Antibody variants against NADPH-dependent 7-cyano-7-deazaguanine reductase

The surface this antibody Fv covers is a patchwork of loops, strands and a stretch of helix, with hydrophobic side chains lying among charged ones. It belongs to NADPH-dependent 7-cyano-7-deazaguanine reductase from Actinomycetota. All structures and outcomes here come from computed models of the complex, and none is measured.

Target sequence: MDTEPNVDKSATSIVDQHAKLTVLGSTVRESIEHVEVFPAPANVDIVRFTTDELSSMCPVTKQPDLSHVVIEYQPLDWCVESKSLKLYLWNFRDRAVFAEALAAEIAGEIMHSAKPRKVTVTLTQRPRGGIEVQAVASLGG

Starting antibody: VH: QITLKESGPTLVKPTQTLTLTCTVSGFTDNNYNDNWIRQPPGKALEWLGVIFVRDKTEYNAAFMSRLTITKDNSKNQVVLTMNNMDPVDTATYYCARTIREWGVYYFHYWGQGTLVTVSS VL: DIQMTQSPSSLSASVGDRVTITCKASQDIYNDLAWYQQKPGKAPKLLIYDASKLHTGVPDRFSGSGYGTDFTFTISSLQPEDIATYFCQQDRMFPLTFGQGTKLEIK

This is the structural model for those sequences.
Amino acid sequence: MDTEPNVDKSATSIVDQHAKLTVLGSTVRESIEHVEVFPAPANVDIVRFTTDELSSMCPVTKQPDLSHVVIEYQPLDWCVESKSLKLYLWNFRDRAVFAEALAAEIAGEIMHSAKPRKVTVTLTQRPRGGIEVQAVASLGG
Amino acid sequence: QITLKESGPTLVKPTQTLTLTCTVSGFTDNNYNDNWIRQPPGKALEWLGVIFVRDKTEYNAAFMSRLTITKDNSKNQVVLTMNNMDPVDTATYYCARTIREWGVYYFHYWGQGTLVTVSS
Amino acid sequence: DIQMTQSPSSLSASVGDRVTITCKASQDIYNDLAWYQQKPGKAPKLLIYDASKLHTGVPDRFSGSGYGTDFTFTISSLQPEDIATYFCQQDRMFPLTFGQGTKLEIK
Repeated sequence: MDTEPNVDKSATSIVDQHAKLTVLGSTVRESIEHVEVFPAPANVDIVRFTTDELSSMCPVTKQPDLSHVVIEYQPLDWCVESKSLKLYLWNFRDRAVFAEALAAEIAGEIMHSAKPRKVTVTLTQRPRGGIEVQAVASLGG
Repeated sequence: QITLKESGPTLVKPTQTLTLTCTVSGFTDNNYNDNWIRQPPGKALEWLGVIFVRDKTEYNAAFMSRLTITKDNSKNQVVLTMNNMDPVDTATYYCARTIREWGVYYFHYWGQGTLVTVSS
Repeated sequence: DIQMTQSPSSLSASVGDRVTITCKASQDIYNDLAWYQQKPGKAPKLLIYDASKLHTGVPDRFSGSGYGTDFTFTISSLQPEDIATYFCQQDRMFPLTFGQGTKLEIK
């Protein structure tokens, strides 16, 4: 039976917990946010989060990039709480970052916070100059 | 007093199946993940696997084909079964508990360990 | 798999000395690192978690630091009861992996 006594055992929510990493937006030192998690139900094998609304800044053109992203993970003990994931992804809106680095950073956060068996992030940026970029980052497995 | 104690055979012949039982006591709830870890003589510790509070398991891929971890909360027991033992599997075997908390997979409580020797 | 490499493999020091042991991860493990003490013939004992946080009941002469791939464990003033093997463990991802240990002796 789930005996989770309360969320206070995790000390703080991901939104309130400042990460030891230096930056999400290059200028912020304690503002690295972690997604929140909850105990995984026993029969959940795969969780997939999909959004068309991942926004970031192109380092070259300095214009917004809008990306489709699929975050797929195999939970062990923890599942990612979807509202916190949405807030986490929102923080990239002002980040100058390439698709490859962004996919890797998101996969790293899911691995850090939920410790899944495996996580795969597939990030697809809309075409610029006739080229579509798809970056796939995986951890675990 | 909080304790974990490994029990089972200390000598096993090659090809035989090893079964070790970890008996836990002194805990006030079952909010723990249970691990098996071994230490070959003079070598680093090796994590074998874990059984989570809700009975999902994860195993080290190097041992996965011959390893099973089960538990019985009514008896406070966690059982390791390892098939097809070989002399290289000679090690001290530990059970260890992780408190089930966000992002926590280090070991808060350890058994005293039991040396299992695999030889003909 | 994440490999954990400790140095030195063994170390001899006098009572009162400052002792430093390092642990290097083969890839970024953030602060997902624990340190253990293991005395001969005994089970390991958790000393430090999250790279730098002292486990309950552990004397404050023990400390840890580091982030990413490079980690340091320190005993500020070595005591006779600190004779043991010390090792690190990453809890970033499965399989959980350990350093090979540092054997600490009093000279």

Numbering is sequential along each chain. Antibody residues are marked heavy-chain or light-chain, and unmarked residues belong to the target. Each round compares a variant with the incumbent, the best design so far.

Round 1. What does heavy-chain F52R do in CDR-H2? Prediction: The variant ranks far lower than the starting design. The phenylalanine rests against the target's loop residues L76 and D77, whereas the arginine variant yields no reliable model of the complex. Losing the ring's packing is a plausible cause, and a positive charge near D77 apparently cannot compensate.

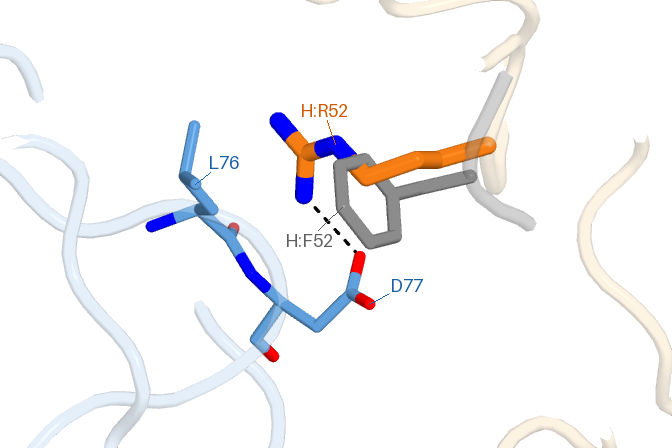
Heavy-chain F52R, with the old side chain in gray, the new one in orange and target L76 and D77 in blue. Throughout, dashed lines are the polar contacts of just the one model drawn; the discussion ignores those that don't recur across predictions.

Round 2. How does heavy-chain K56R, also in CDR-H2, fare? Prediction: The modelled interaction gets much weaker. The lysine hydrogen-bonds to the backbone of V44 and P75 and lies against L76. Arginine keeps the charge, but this variant cannot be placed with confidence, so its contacts offer no explanation.

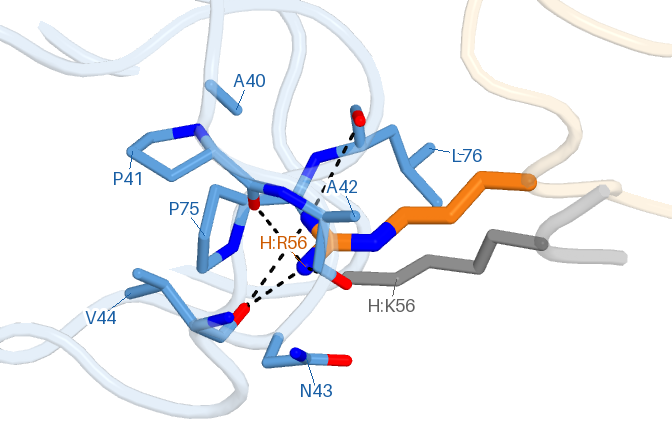
Heavy-chain K56R beside target A40 through V44, P75 and L76.

Round 3. What follows from heavy-chain F52L? Prediction: This substitution is computed to be unfavorable. The binding arrangement becomes uncertain, leaving it unclear whether leucine reaches L76 and D77 as phenylalanine does. Hydrophobic character alone seems insufficient, which suggests that the ring's size or flat shape matters.

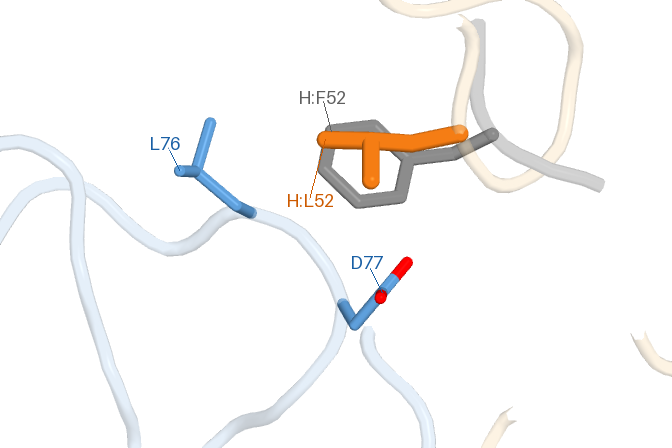
Heavy-chain F52L with target L76 and D77.

Round 4. Where does heavy-chain E58Y, in CDR-H2, rank? Prediction: It is about level with the incumbent, which stays. Tyrosine keeps the glutamate's packing against L76 and R117 but gives up the salt bridge to R117. As the antibody shifts, light-chain R92 leaves M111 and gains hydrogen bonds to H112 and K115, while light-chain D32 loses its salt bridge to K115. These gains and losses may cancel.

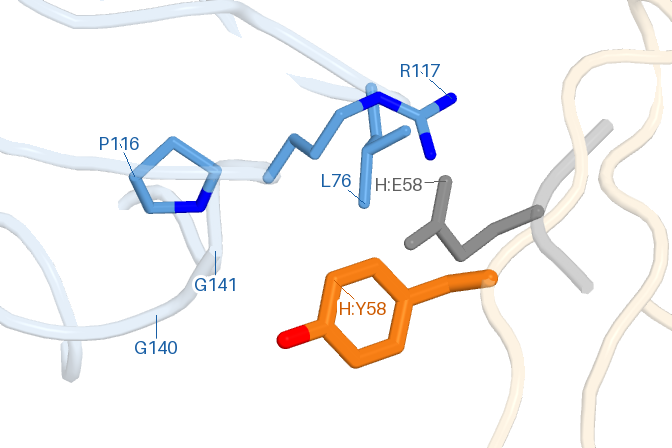
Heavy-chain E58Y among target L76, P116, R117, G140 and G141.

Round 5. What is the effect of heavy-chain F52K? Prediction: It is expected to be severely damaging. The ring that covers L76 and D77 is gone, and no dependable pose emerges. As with arginine, a flexible, charged side chain is probably a poor replacement for a broad nonpolar face.

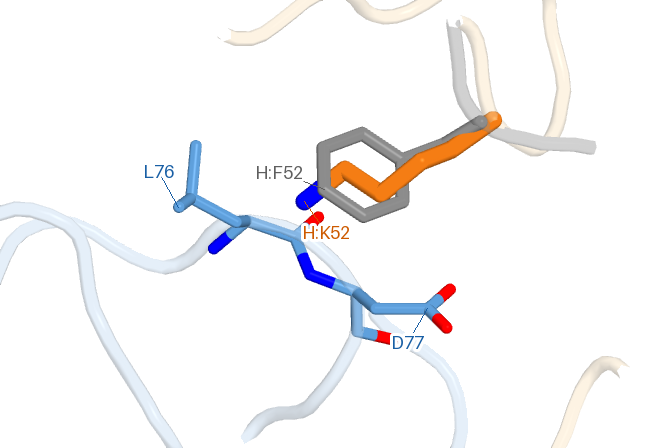
Heavy-chain F52K, laid onto the earlier design's pose, with target L76 and D77.

Round 6. How does heavy-chain E58Q compare? Prediction: The ranking hardly moves, and the starting design remains the incumbent. Glutamine still touches L76 and replaces the salt bridge to R117 with a hydrogen bond. In the shifted pose, light-chain R92 trades its hydrogen bond to G108 for bonds to H112 and K115, light-chain D32 loses its salt bridge, and heavy-chain R100 leaves P39. Together with round 4, this suggests that the glutamate's charge is dispensable.

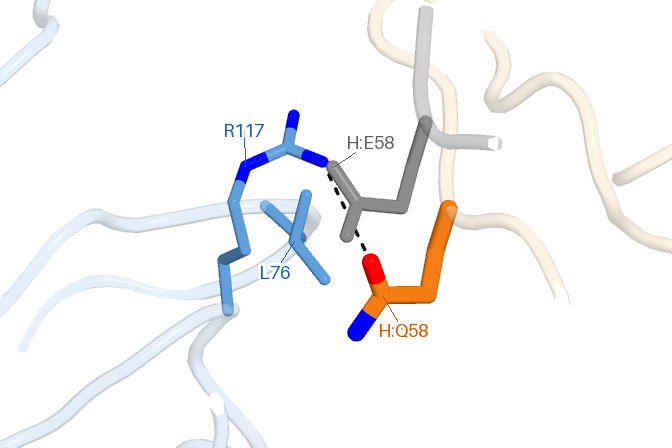
Heavy-chain E58Q with target L76 and R117.

Round 7. What happens with heavy-chain W102P in CDR-H3? Prediction: The modelled interaction gets much stronger, and this variant becomes the incumbent. Tryptophan lies against V37 and S113 and hydrogen-bonds to the S113 backbone. Proline keeps V37 and exchanges S113 for W78, while the antibody shifts and heavy-chain R100 loses touch with P39. The compact ring may fit the strand residues V37 and W78 more closely, and its restricted backbone may steady the antibody loop.

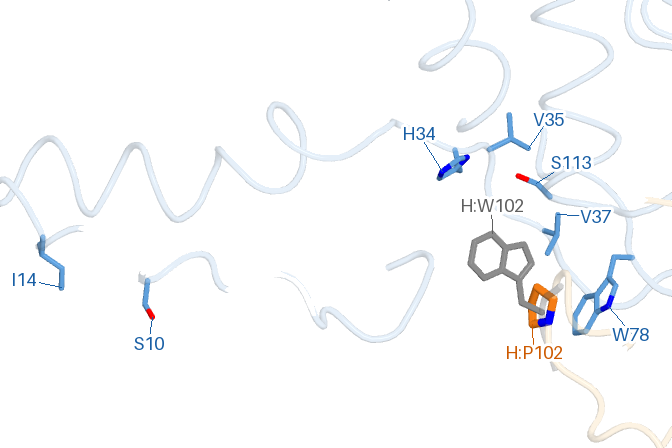
Heavy-chain W102P amid target residues including V35, V37, W78 and S113.

Round 8. What does light-chain M93E do in CDR-L3? Prediction: The variant ranks lower than the new incumbent. Methionine sits on hydrophobic M111 and L139, whereas glutamate only grazes K115. The pose changes, adding hydrogen bonds elsewhere but breaking the links from heavy-chain G103 and light-chain D32 to K115. The likely problem is that a carboxylate cannot replace nonpolar packing.

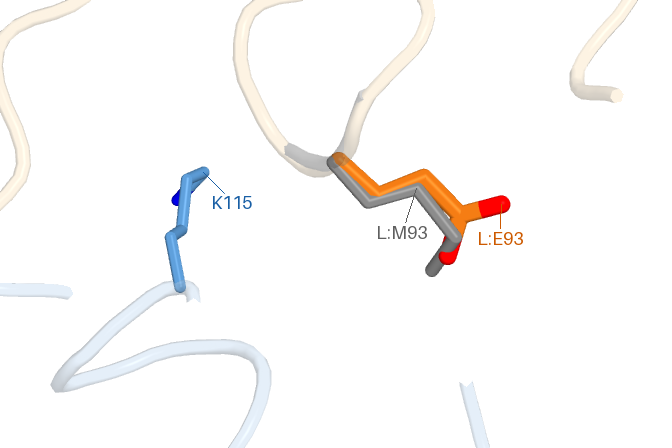
Light-chain M93E near target K115, with the old binder laid onto the new pose.

Round 9. How does heavy-chain Y105D, in CDR-H3, fare? Prediction: It is tolerated without a clear gain and is not carried forward. Aspartate keeps the tyrosine's contact with K115 and adds a salt bridge to it. Light-chain D91 also pairs with that lysine, but light-chain D32 lets go. K115 already has an acidic partner, so further acids may largely compete for it.

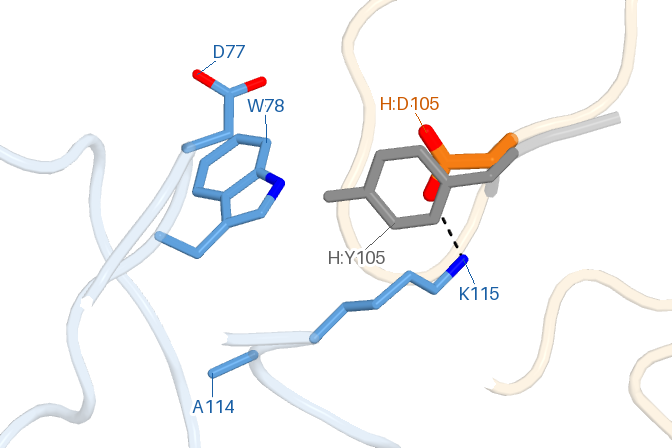
Heavy-chain Y105D with target D77, W78, A114 and K115.

Round 10. What comes of light-chain M93P? Prediction: The substitution is computed to be unfavorable. Proline retains the methionine's contact with M111 but no longer reaches L139. Since proline is nonpolar too, its shorter reach is a reasonable explanation, although backbone restriction could contribute.

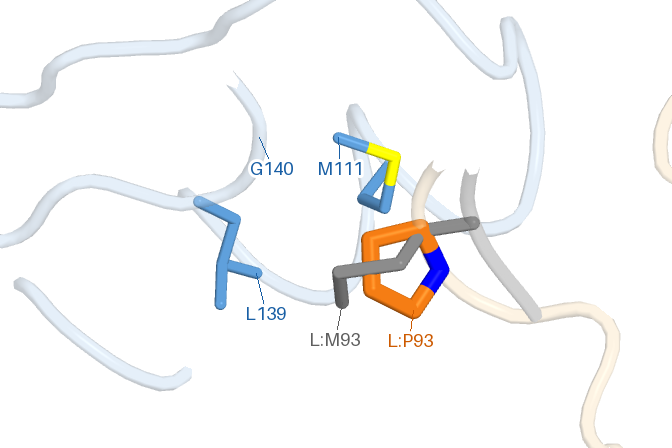
Light-chain M93P beside target M111, L139 and G140.

Round 11. Where does heavy-chain P102M rank? Prediction: It falls below the incumbent, so proline stays. Methionine touches V37 but loses W78. Neither methionine nor tryptophan makes the W78 contact, and both rank below proline, which suggests that shape counts for more than hydrophobic bulk here.

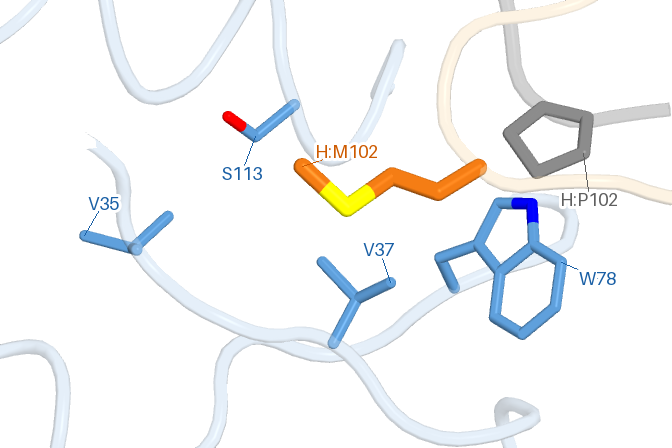
Heavy-chain P102M with target V35, V37, W78 and S113.

Round 12. What is the effect of light-chain M93T? Prediction: The modelled interaction gets weaker. The antibody shifts, and threonine meets M111 without extending to L139. Glutamate, proline and threonine differ widely in chemistry yet all lose L139, pointing to methionine's long nonpolar side chain as the useful feature.

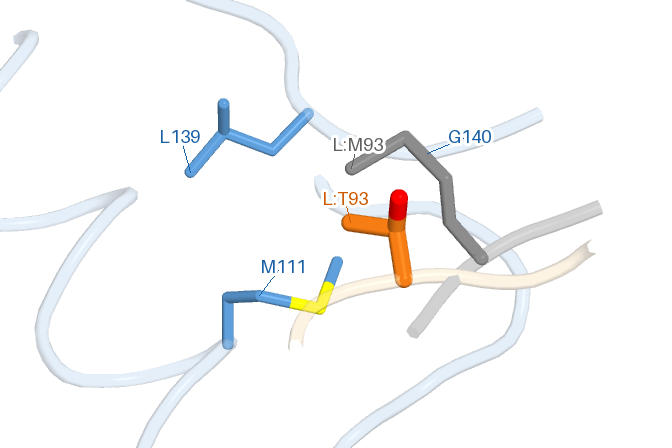
Light-chain M93T beside target M111, L139 and G140.

Round 13. What follows from heavy-chain K56G? Prediction: The substitution is computed to be neutral, and the incumbent stands. Glycine makes no lasting contact, giving up the lysine's hydrogen bonds to V44 and P75 and its packing against L76. The backbone of heavy-chain T57 also loses its hydrogen bond to R117. The contacts do not explain why these losses cost so little.

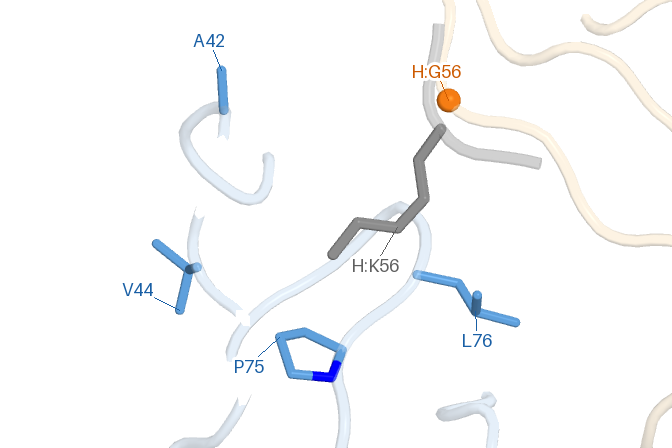
Heavy-chain K56G with target A42, V44, P75 and L76.

Round 14. How does heavy-chain K56R fare on the present incumbent? Prediction: It is tolerated, ranking about the same, and lysine is kept. Arginine reproduces the hydrogen bonds to the V44 and P75 backbone and the contact with L76. The same substitution ranks far lower in round 2, and the backgrounds differ only by heavy-chain W102P. The proline may make the interface more forgiving of changes elsewhere.

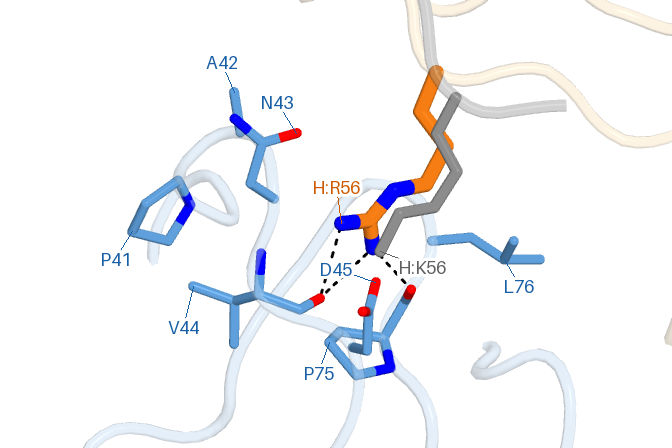
Heavy-chain K56R alongside target P41 through D45, P75 and L76.

Round 15. What does heavy-chain R54N do in CDR-H2? Prediction: It is expected to be advantageous, and the variant takes over as incumbent. Arginine only brushes the stretch from P39 to A42, whereas asparagine hydrogen-bonds to the backbone of A40 and L76 and rests against A42. In the adjusted pose, heavy-chain K56 reaches A42, and heavy-chain Y105 packs against D77 and hydrogen-bonds to it. The salt bridge from heavy-chain R100 to D77 and the hydrogen bond from heavy-chain G103 to K115 are lost. A short amide seems to suit the exposed loop backbone well enough to outweigh those losses.

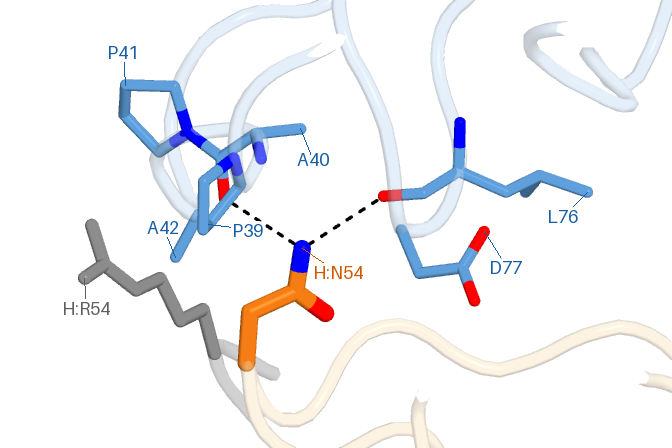
Heavy-chain R54N with target P39 through A42, L76 and D77.

Round 16. What happens with light-chain R92F in CDR-L3? Prediction: The variant ranks higher and becomes the incumbent. Arginine touches M111 and hydrogen-bonds to the G108 backbone. Phenylalanine gives up that bond and lies against M111, H112 and L139, while a shift brings light-chain Y30 onto G108 and H112. An aromatic ring probably covers this largely nonpolar meeting of helix and strand better than a charged group does.

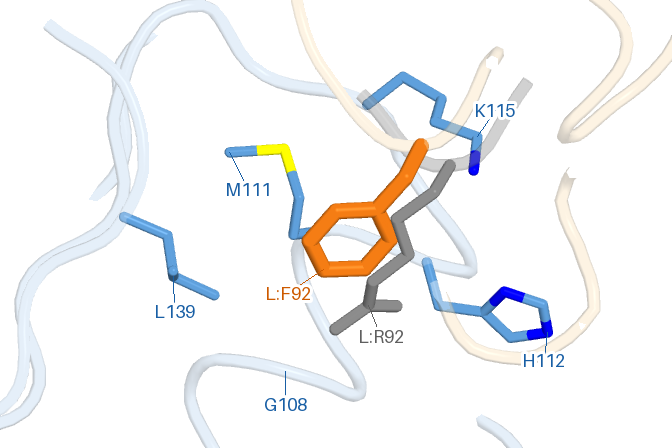
Light-chain R92F among target G108, M111, H112, K115 and L139.

The best design overall carries heavy-chain R54N + heavy-chain W102P + light-chain R92F. It ranks far higher than the start, and its interface is predicted with confidence.

Final antibody: VH: QITLKESGPTLVKPTQTLTLTCTVSGFTDNNYNDNWIRQPPGKALEWLGVIFVNDKTEYNAAFMSRLTITKDNSKNQVVLTMNNMDPVDTATYYCARTIREPGVYYFHYWGQGTLVTVSS VL: DIQMTQSPSSLSASVGDRVTITCKASQDIYNDLAWYQQKPGKAPKLLIYDASKLHTGVPDRFSGSGYGTDFTFTISSLQPEDIATYFCQQDFMFPLTFGQGTKLEIK

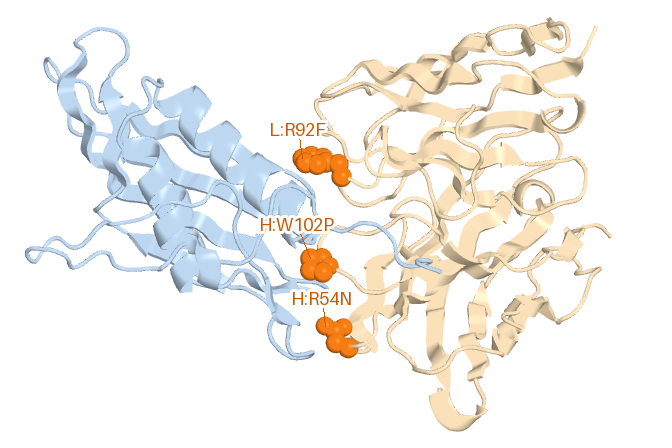
The whole final complex, with the target pale blue, the antibody pale orange and the side chains that differ from the start as orange spheres.

What does this target want from a binder? Around its L76 and D77 loop, the predictions favor phenylalanine at heavy-chain 52 and a short amide at heavy-chain 54 that can bond to the backbone of A40 and L76. Against V37 and W78, they favor compact, rigid proline at heavy-chain 102. Over M111, H112 and L139, they prefer an aromatic ring at light-chain 92 beside methionine at light-chain 93, although the methionine is tested only before that ring takes over the L139 contact.

The charged contacts appear more flexible. Facing R117, heavy-chain 58 accepts glutamate, glutamine or tyrosine, and facing K115, aspartate at heavy-chain 105 brings no computed gain over tyrosine. Heavy-chain 56 accepts glycine or arginine with the CDR-H3 proline present, but arginine is predicted to be very damaging without it. The predictions argue against leucine and especially positive charges at heavy-chain 52, larger side chains at heavy-chain 102, and short or acidic ones at light-chain 93.